The target is the bacterial tRNA threonylcarbamoyladenosine biosynthesis protein TsaE.

Target sequence: MIFETATEQATIALGTQLARFLKPGSVVAFYGDLGTGKTTMIKGFARGLGVQETVKSPSFVIITEYQGRLPVYHIDLYRLKSTAELIEIGLEFYLHGDGVCLIEWADRAESFLPPNTIRIRLSLTPNGREISVEGLDPGLAQELKQLV

Starting binder, a 69-residue minibinder: MDEREAEEFIEDALRRGEPAAEFSKRFGKFAKRLRRRGRAEGATPEEYRRAKARLKEMFLEAIRRLMEQ

Backbone model:
């Protein structure tokens, strides 16, 4: 399913709406180059989950935990170079957890992702961003497209 | 909640020299099951959070030991 957003606000709004479909154990994987809006969209997800804190890229921390209606694990794999490092940070513990994982640079951990992972790909276009969403229930995806 | 069960799981893996990648997947699922069982048995939110934190600590320590020479 494909969406187009012309503004940062529209990208945030899309993330906020998609957060409505997340449940305990949901994993959302984000793909796209720097500047495509992964962290912006994650701000939308966090807002939709009721997170009150300011959301920033985890940077050196790699994993930041927020509390919304569910625990929210914001995971940024940009700095990780190997499977061994993914194991050392305990990624599997979070993936099998009770909250929601929002994973930037998720291609670094592709083999770890559960089968029901929601996959979001962002790319720039002349008019804004194209956002591909896979792994949602088809009925919910159609309902969501009518709301945006 | 039942730390002894997790200790036995880890000790078995260490004794067998289980590859860290395989252990990571098995323990992640095992820890989730322990937490769900504790909640079903009436664990308070605080007890649940404490058990989660302890299991994470044990998990990371076990990973480190399995990866050492």
């Amino acid at each position: 399913m494909i969406f187009e957003t012309a503004t940062e606000q529209a990208t945030i709004a899309l993330g906020t709406q998609l957060a409505r479909f997340l449940k305990p154990g949901s994993v959302v994987a984000f793909y796209g180059d720097l500047g495509t809006g992964k962290t912006t969209m994650i701000k939308g997800f966090a807002r939709g989950l009721g997170v009150q804190e300011t959301v920033k890229s985890p940077s050196f921390v790699i994993i930041t935990e927020y509390q919304g209606r569910l625990p929210v694990y914001h995971i940024d794999l940009y700095r990780l170079k190997s499977t061994a490092e993914l194991i050392e940070i305990g990624l599997e513990f979070y993936l099998h957890g009770d909250g929601v994982c929002l994973i930037e640079w998720a291609d670094r951990a592709e083999s770890f992702l559960p089968p029901n992972t929601i996959r979001i790909r962002l790319s720039l276009t002349p008019n804004g961003r194209e956002i591909s969403v896979e792994g949602l229930d088809p009925g919910l995806a159609q309902e969501l497209k009518q709301l945006v | 909640m039942d730390e002894r069960e997790a200790e036995e799981f880890i000790e078995d893996a260490l004794r067998r020299g289980e590859p860290a990648a395989e252990f990571s997947k098995r323990f992640g699922k095992f820890a989730k099951r322990l937490r769900r069982r504790g909640r079903a048995e009436g664990a308070t939110p605080e007890e649940y959070r404490r058990a989660k934190a302890r299991l994470k600590e044990m998990f990371l320590e076990a990973i480190r030991r399995l990866m050492e020479q």

All structures and binding outcomes here are computational predictions, and none comes from an assay.

The first variant carries F59->M in helix 3 of the binder and is predicted to bind far tighter than the starting design. F59 rests against target G90 and F93, while methionine keeps only the F93 contact. Elsewhere, binder K52 gains a salt bridge with target E65. A slim, flexible side chain may fit beside F93 more easily than a rigid ring, letting the helix settle against the target. This variant becomes the current lead.

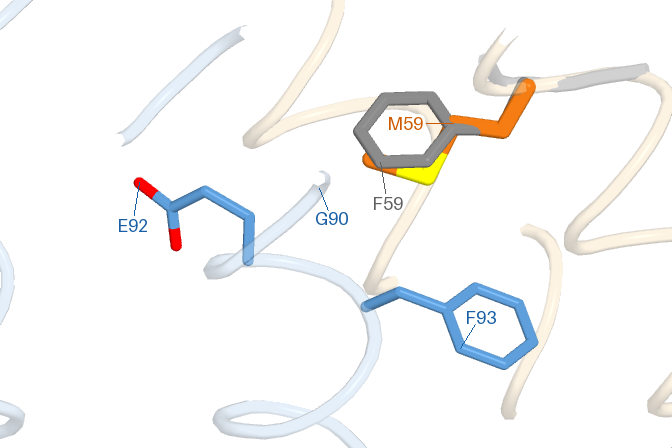
F59->M beside target G90, E92 and F93, with the old side chain gray, the new one orange and the target's residues blue. Each close-up shows one of several predicted models, with close polar atoms joined by dashes; the text goes by what most predictions agree on, which may be fewer bonds.

When M67->L goes into the binder, predicted affinity falls below that of the current lead. Near the end of helix 3, M67 lies across target A84, I87 and E88, whereas leucine only grazes E88. Both side chains are hydrophobic, so the likely problem is reach: the shorter, branched leucine cannot span the same patch. M67 stays.

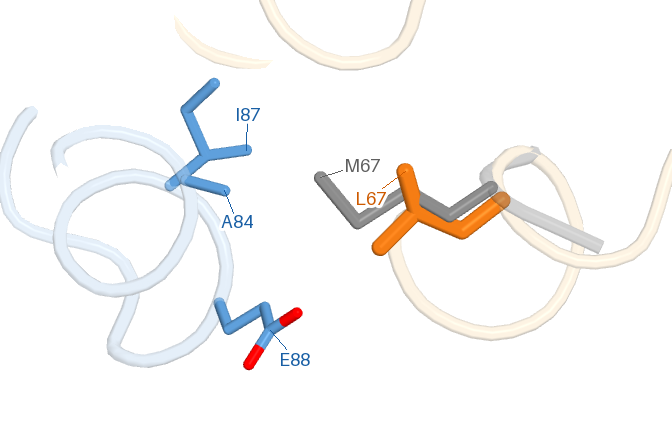
M67->L with target A84, I87 and E88.

The sequence containing A20->S is modelled to bind more loosely than the current lead. Alanine and serine both make only slight contact with target I87 from binder helix 2, but in the variant binder M67 loses its contact with target A84. A hydroxyl may be a poor neighbor for the nonpolar I87, although the nearly unchanged local contact explains little. A20 is kept.

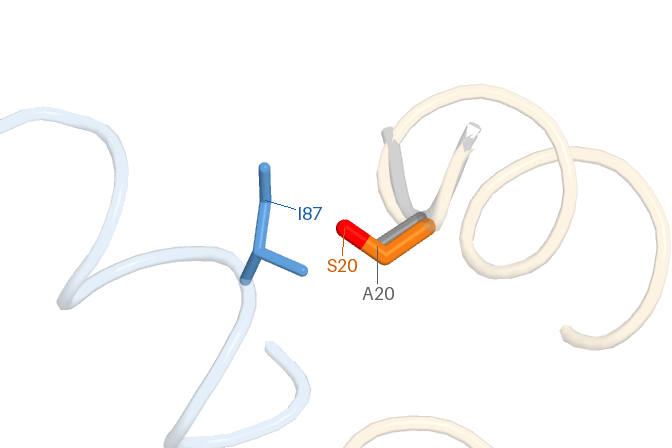
A20->S next to target I87.

Set against the current lead, K32->R comes out ahead in predicted binding. From helix 2, the lysine just brushes target H96 and G97, while arginine settles against both. The charge is the same, so the gain plausibly comes from arginine's greater length and flat guanidinium group, which can cover more of the surface where the target helix gives way to a loop. R32 is carried forward with M59.

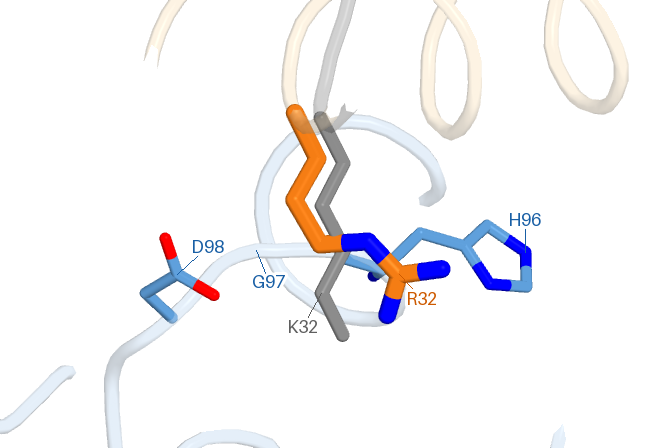
K32->R with target H96, G97 and D98.

G28->F in the binder is expected to lower affinity sharply relative to the current lead. G28, in helix 2, is in faint contact with target E92, F93 and H96. With phenylalanine there, the complex cannot be modelled reliably, so there are no new contacts to interpret. A glycine that already reaches the target suggests a narrow gap, probably too narrow for a ring. The mutation is dropped.

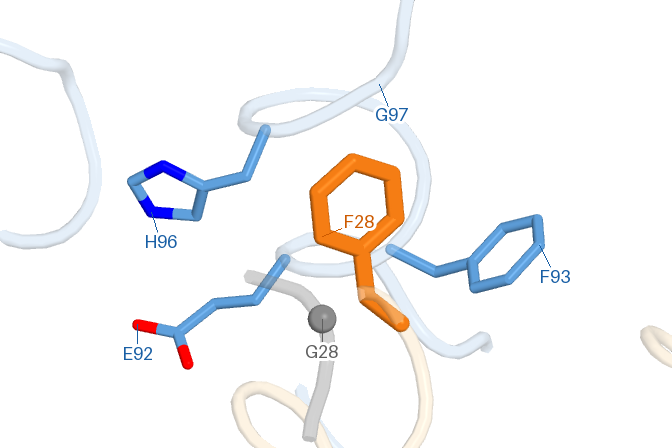
G28->F among target E92, F93, H96 and G97.

Predicted affinity after L55->N stands far below that of the current lead. L55 sits one turn from M59 in helix 3 and also leans on target F93. The asparagine variant yields no trustworthy binding arrangement. A short polar amide presumably cannot replace leucine's hydrophobic cover of the aromatic ring, and asparagine is also less favorable in a helix. L55 remains.

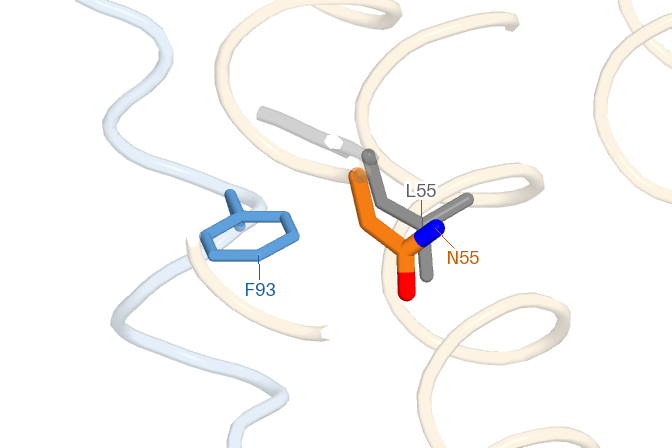
L55->N beside target F93.

Compared with the current lead, the M59->I variant is predicted to bind much more weakly. Isoleucine still meets target F93, as methionine does, but binder R32 loses its contact with target G97. These changes hardly account for so large a drop. One possibility is that isoleucine, branched right next to the backbone, cannot adopt the shape methionine takes beside F93. M59 is retained.

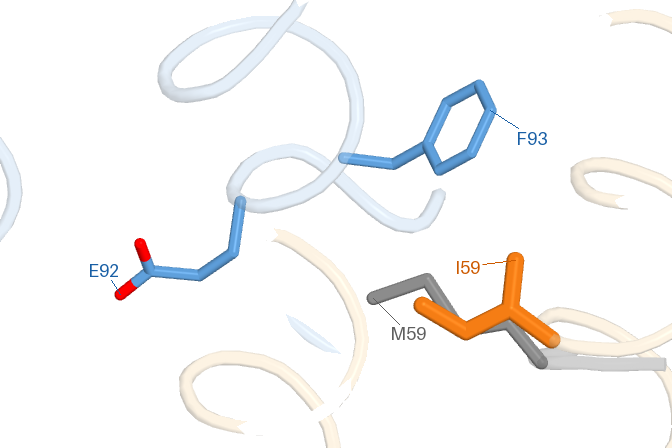
M59->I with target E92 and F93.

Putting L55->K into the binder makes predicted affinity fall steeply from that of the current lead. Leucine's firm contact with target F93 dwindles to a glancing one. Lysine has a hydrocarbon stem, but its charged tip prefers water and may draw the side chain away from the ring. Together with the asparagine result, this suggests that position 55 needs a nonpolar residue, and leucine stays.

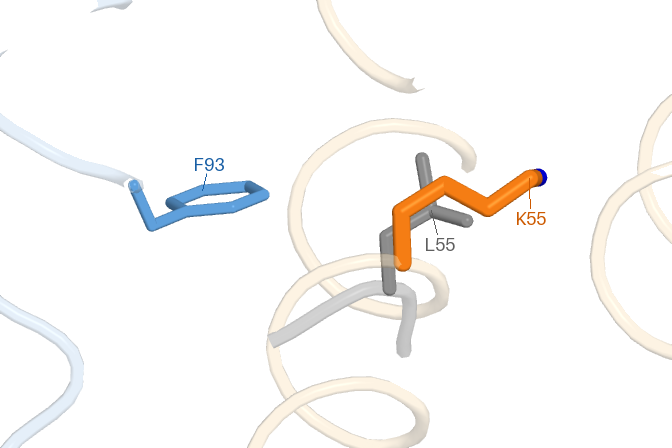
L55->K beside target F93.

The sequence containing K56->L is modelled to bind more tightly than the current lead. K56, in helix 3, contacts target F93 and Y94 and makes a hydrogen bond to Y94. Leucine gives up Y94 and keeps only F93. A likely reading is that nonpolar cover of F93 is worth more here than the hydrogen bond, since a lysine at the interface pays for shedding water. L56 joins M59 and R32 in the current lead.

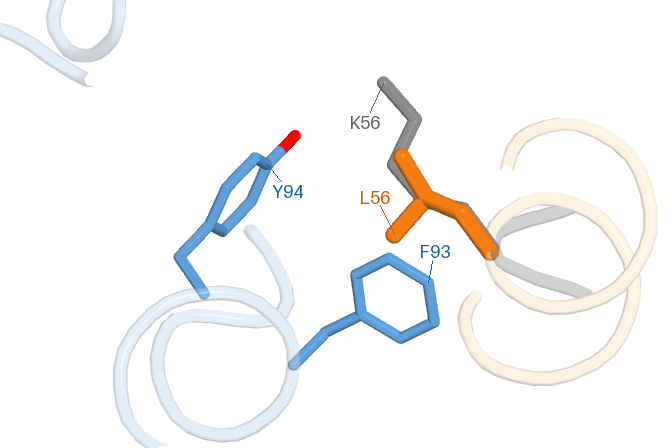
K56->L with target F93 and Y94.

M59->F, which restores the starting residue, falls far short of the current lead in predicted binding. The ring regains target G90 alongside F93, but binder M67 loses its contact with target I87. The preference for methionine therefore holds with R32 and L56 present. Touching more of the target locally need not help, perhaps because the bulkier residue disturbs the fit farther along the helix. M59 stays.

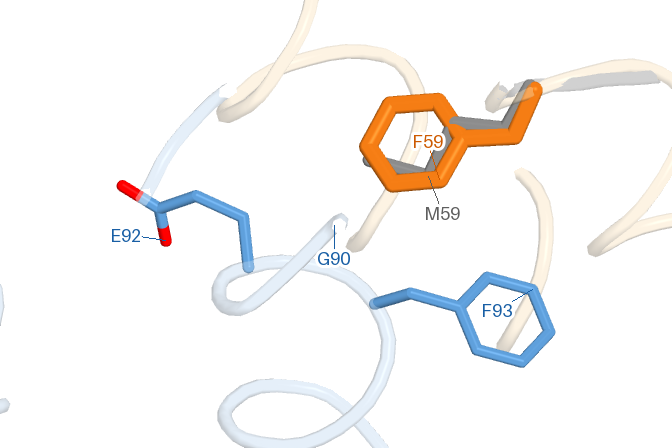
M59->F with target G90, E92 and F93.

A31->Q in the binder is expected to lower affinity compared with the current lead. A31, in helix 2, sits against target F93. Glutamine keeps that contact and adds a hydrogen bond to the F93 backbone, and binder M67 picks up target A84. However, binder R35 and L55 both lose contact with F93. The longer side chain seems to crowd out its neighbors around the ring, at a cost the hydrogen bond does not repay. A31 is kept.

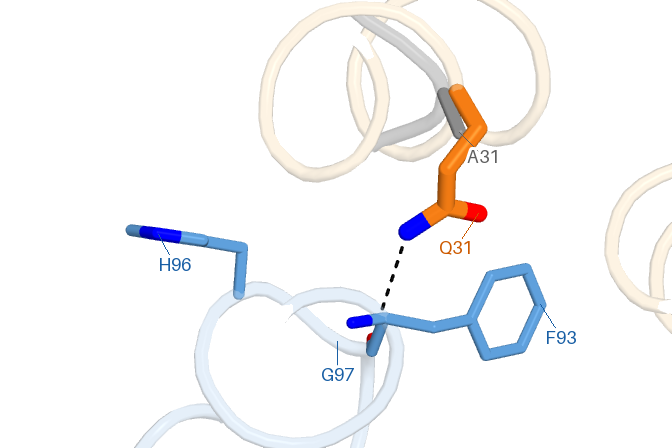
A31->Q with target F93, H96 and G97.

Predicted affinity after K25->H stands about level with that of the current lead. K25, in helix 2, lies against target E92. Histidine keeps that contact and adds hydrogen bonding to E92, including through the backbone, while binder S24 loses its own contact with E92. The gains and losses may cancel, particularly as histidine gives up most of lysine's positive charge near an acidic residue. The current lead keeps K25.

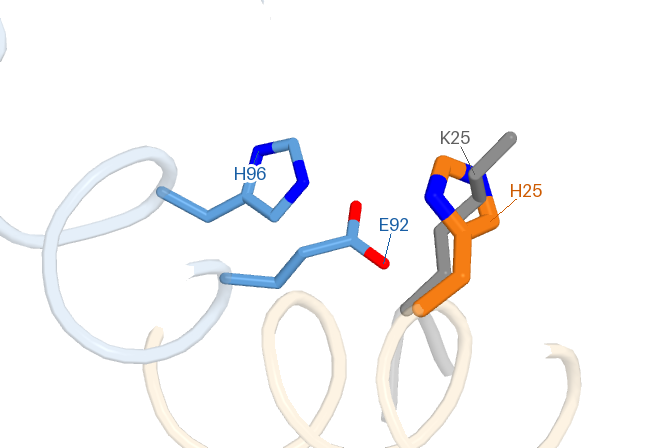
K25->H with target E92 and H96.

The G28->A variant, versus the current lead, is predicted to bind tighter. Where glycine only skims target E92, F93 and H96, alanine's methyl group nestles against E92 and H96. Binder K25 also gains H96, although binder A31 loses target F93 and binder M67 loses target I87. A methyl probably fills a gap too small for phenylalanine, and alanine may also steady helix 2 better than glycine. A28 is carried forward with R32, L56 and M59.

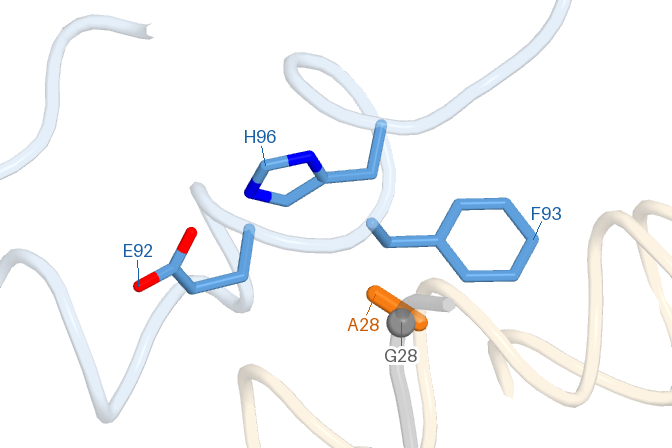
G28->A with target E92, F93 and H96.

With A28->L in the binder, predicted affinity drops far below that of the current lead. Alanine fits against target E92 and H96, but with leucine the position of the binder on the target becomes uncertain. This echoes the phenylalanine result and suggests a strict size limit, with room for a methyl but not for a large side chain. A28 remains.

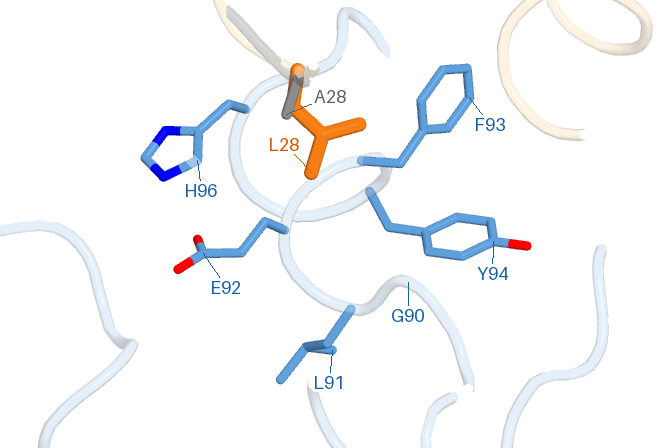
A28->L, with the variant laid onto the earlier design's pose, near target G90, L91, E92, F93, Y94 and H96.

The sequence containing M59->W is modelled to bind far more loosely than the current lead. Tryptophan reaches target G90 and E92 as well as F93. Binder S24 trades its packing against target E92 for a hydrogen bond, binder R39 gains a salt bridge with target D98, and binder K25 loses target H96. These scattered changes suggest that the large ring shifts the binder into a poorer fit despite the new polar interactions. M59 is retained.

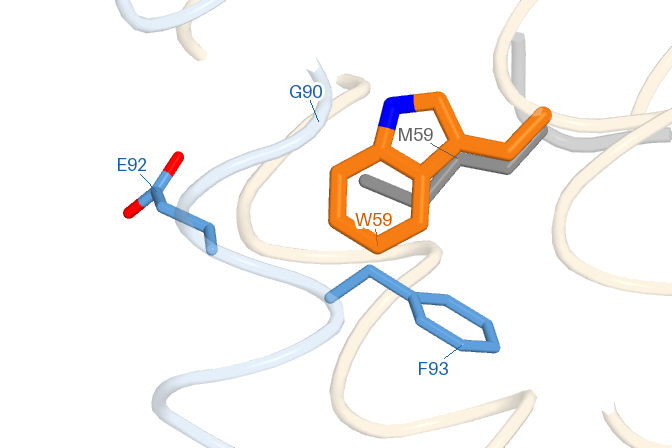
M59->W with target G90, E92 and F93.

Measured up against the current lead by prediction, M59->K binds far worse. Methionine's contact with target F93 has no counterpart to examine, because the lysine variant gives no dependable model of the complex. Lysine is also long and unbranched, so shape alone seems insufficient: a charge is probably costly among the nonpolar residues around F93. The mutation is discarded.

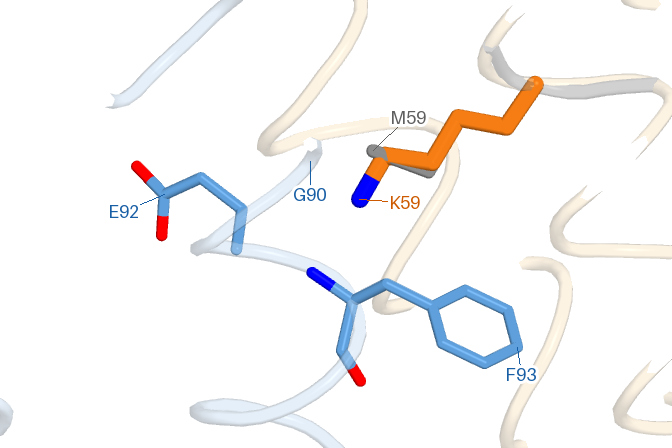
M59->K, with the variant laid onto the earlier design's pose, near target G90, E92 and F93.

The best design overall combines G28->A, K32->R, K56->L and F59->M. It is predicted to bind far better than the starting design, and its interface is modelled with confidence.

Final sequence: MDEREAEEFIEDALRRGEPAAEFSKRFAKFARRLRRRGRAEGATPEEYRRAKARLLEMMLEAIRRLMEQ

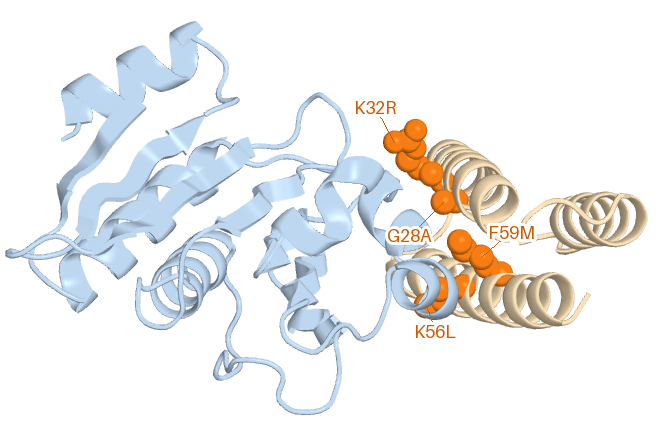
The whole final complex, with the target pale blue, the binder pale orange and the side chains that differ from the start shown as orange spheres.

The predictions favor a binder built around target F93, which is contacted by binder L55, L56 and M59 along with R35 and K52. Leucine is the preferred residue among those tried at 55 and 56. Position 59 is especially selective, favoring flexible, unbranched, uncharged methionine over phenylalanine, tryptophan, isoleucine and lysine. Toward the end of helix 3, binder L60, I63 and M67 meet target I89, I87 and E88 respectively, and methionine's reach is favored over leucine at 67.

On helix 2, the predictions favor alanine at 28, close against target E92 and H96, and alanine over glutamine at 31 and over serine at 20. Position 25 accepts lysine or histidine. Arginine is favored at 32, where in the final model it lies along target H96, G97 and D98 and hydrogen bonds to the H96 backbone. Polar partners complete the interface, though no variant tests them directly: binder R36 forms a salt bridge with target D98, binder Y48 hydrogen bonds to D98, and binder K52 forms a salt bridge with target E65 and a hydrogen bond with target Y73.

The predictions argue against bulk at 28, polar or charged side chains at 55, rings, branching or charge at 59, and added hydrogen bonds that come at the expense of the nonpolar fit around target F93.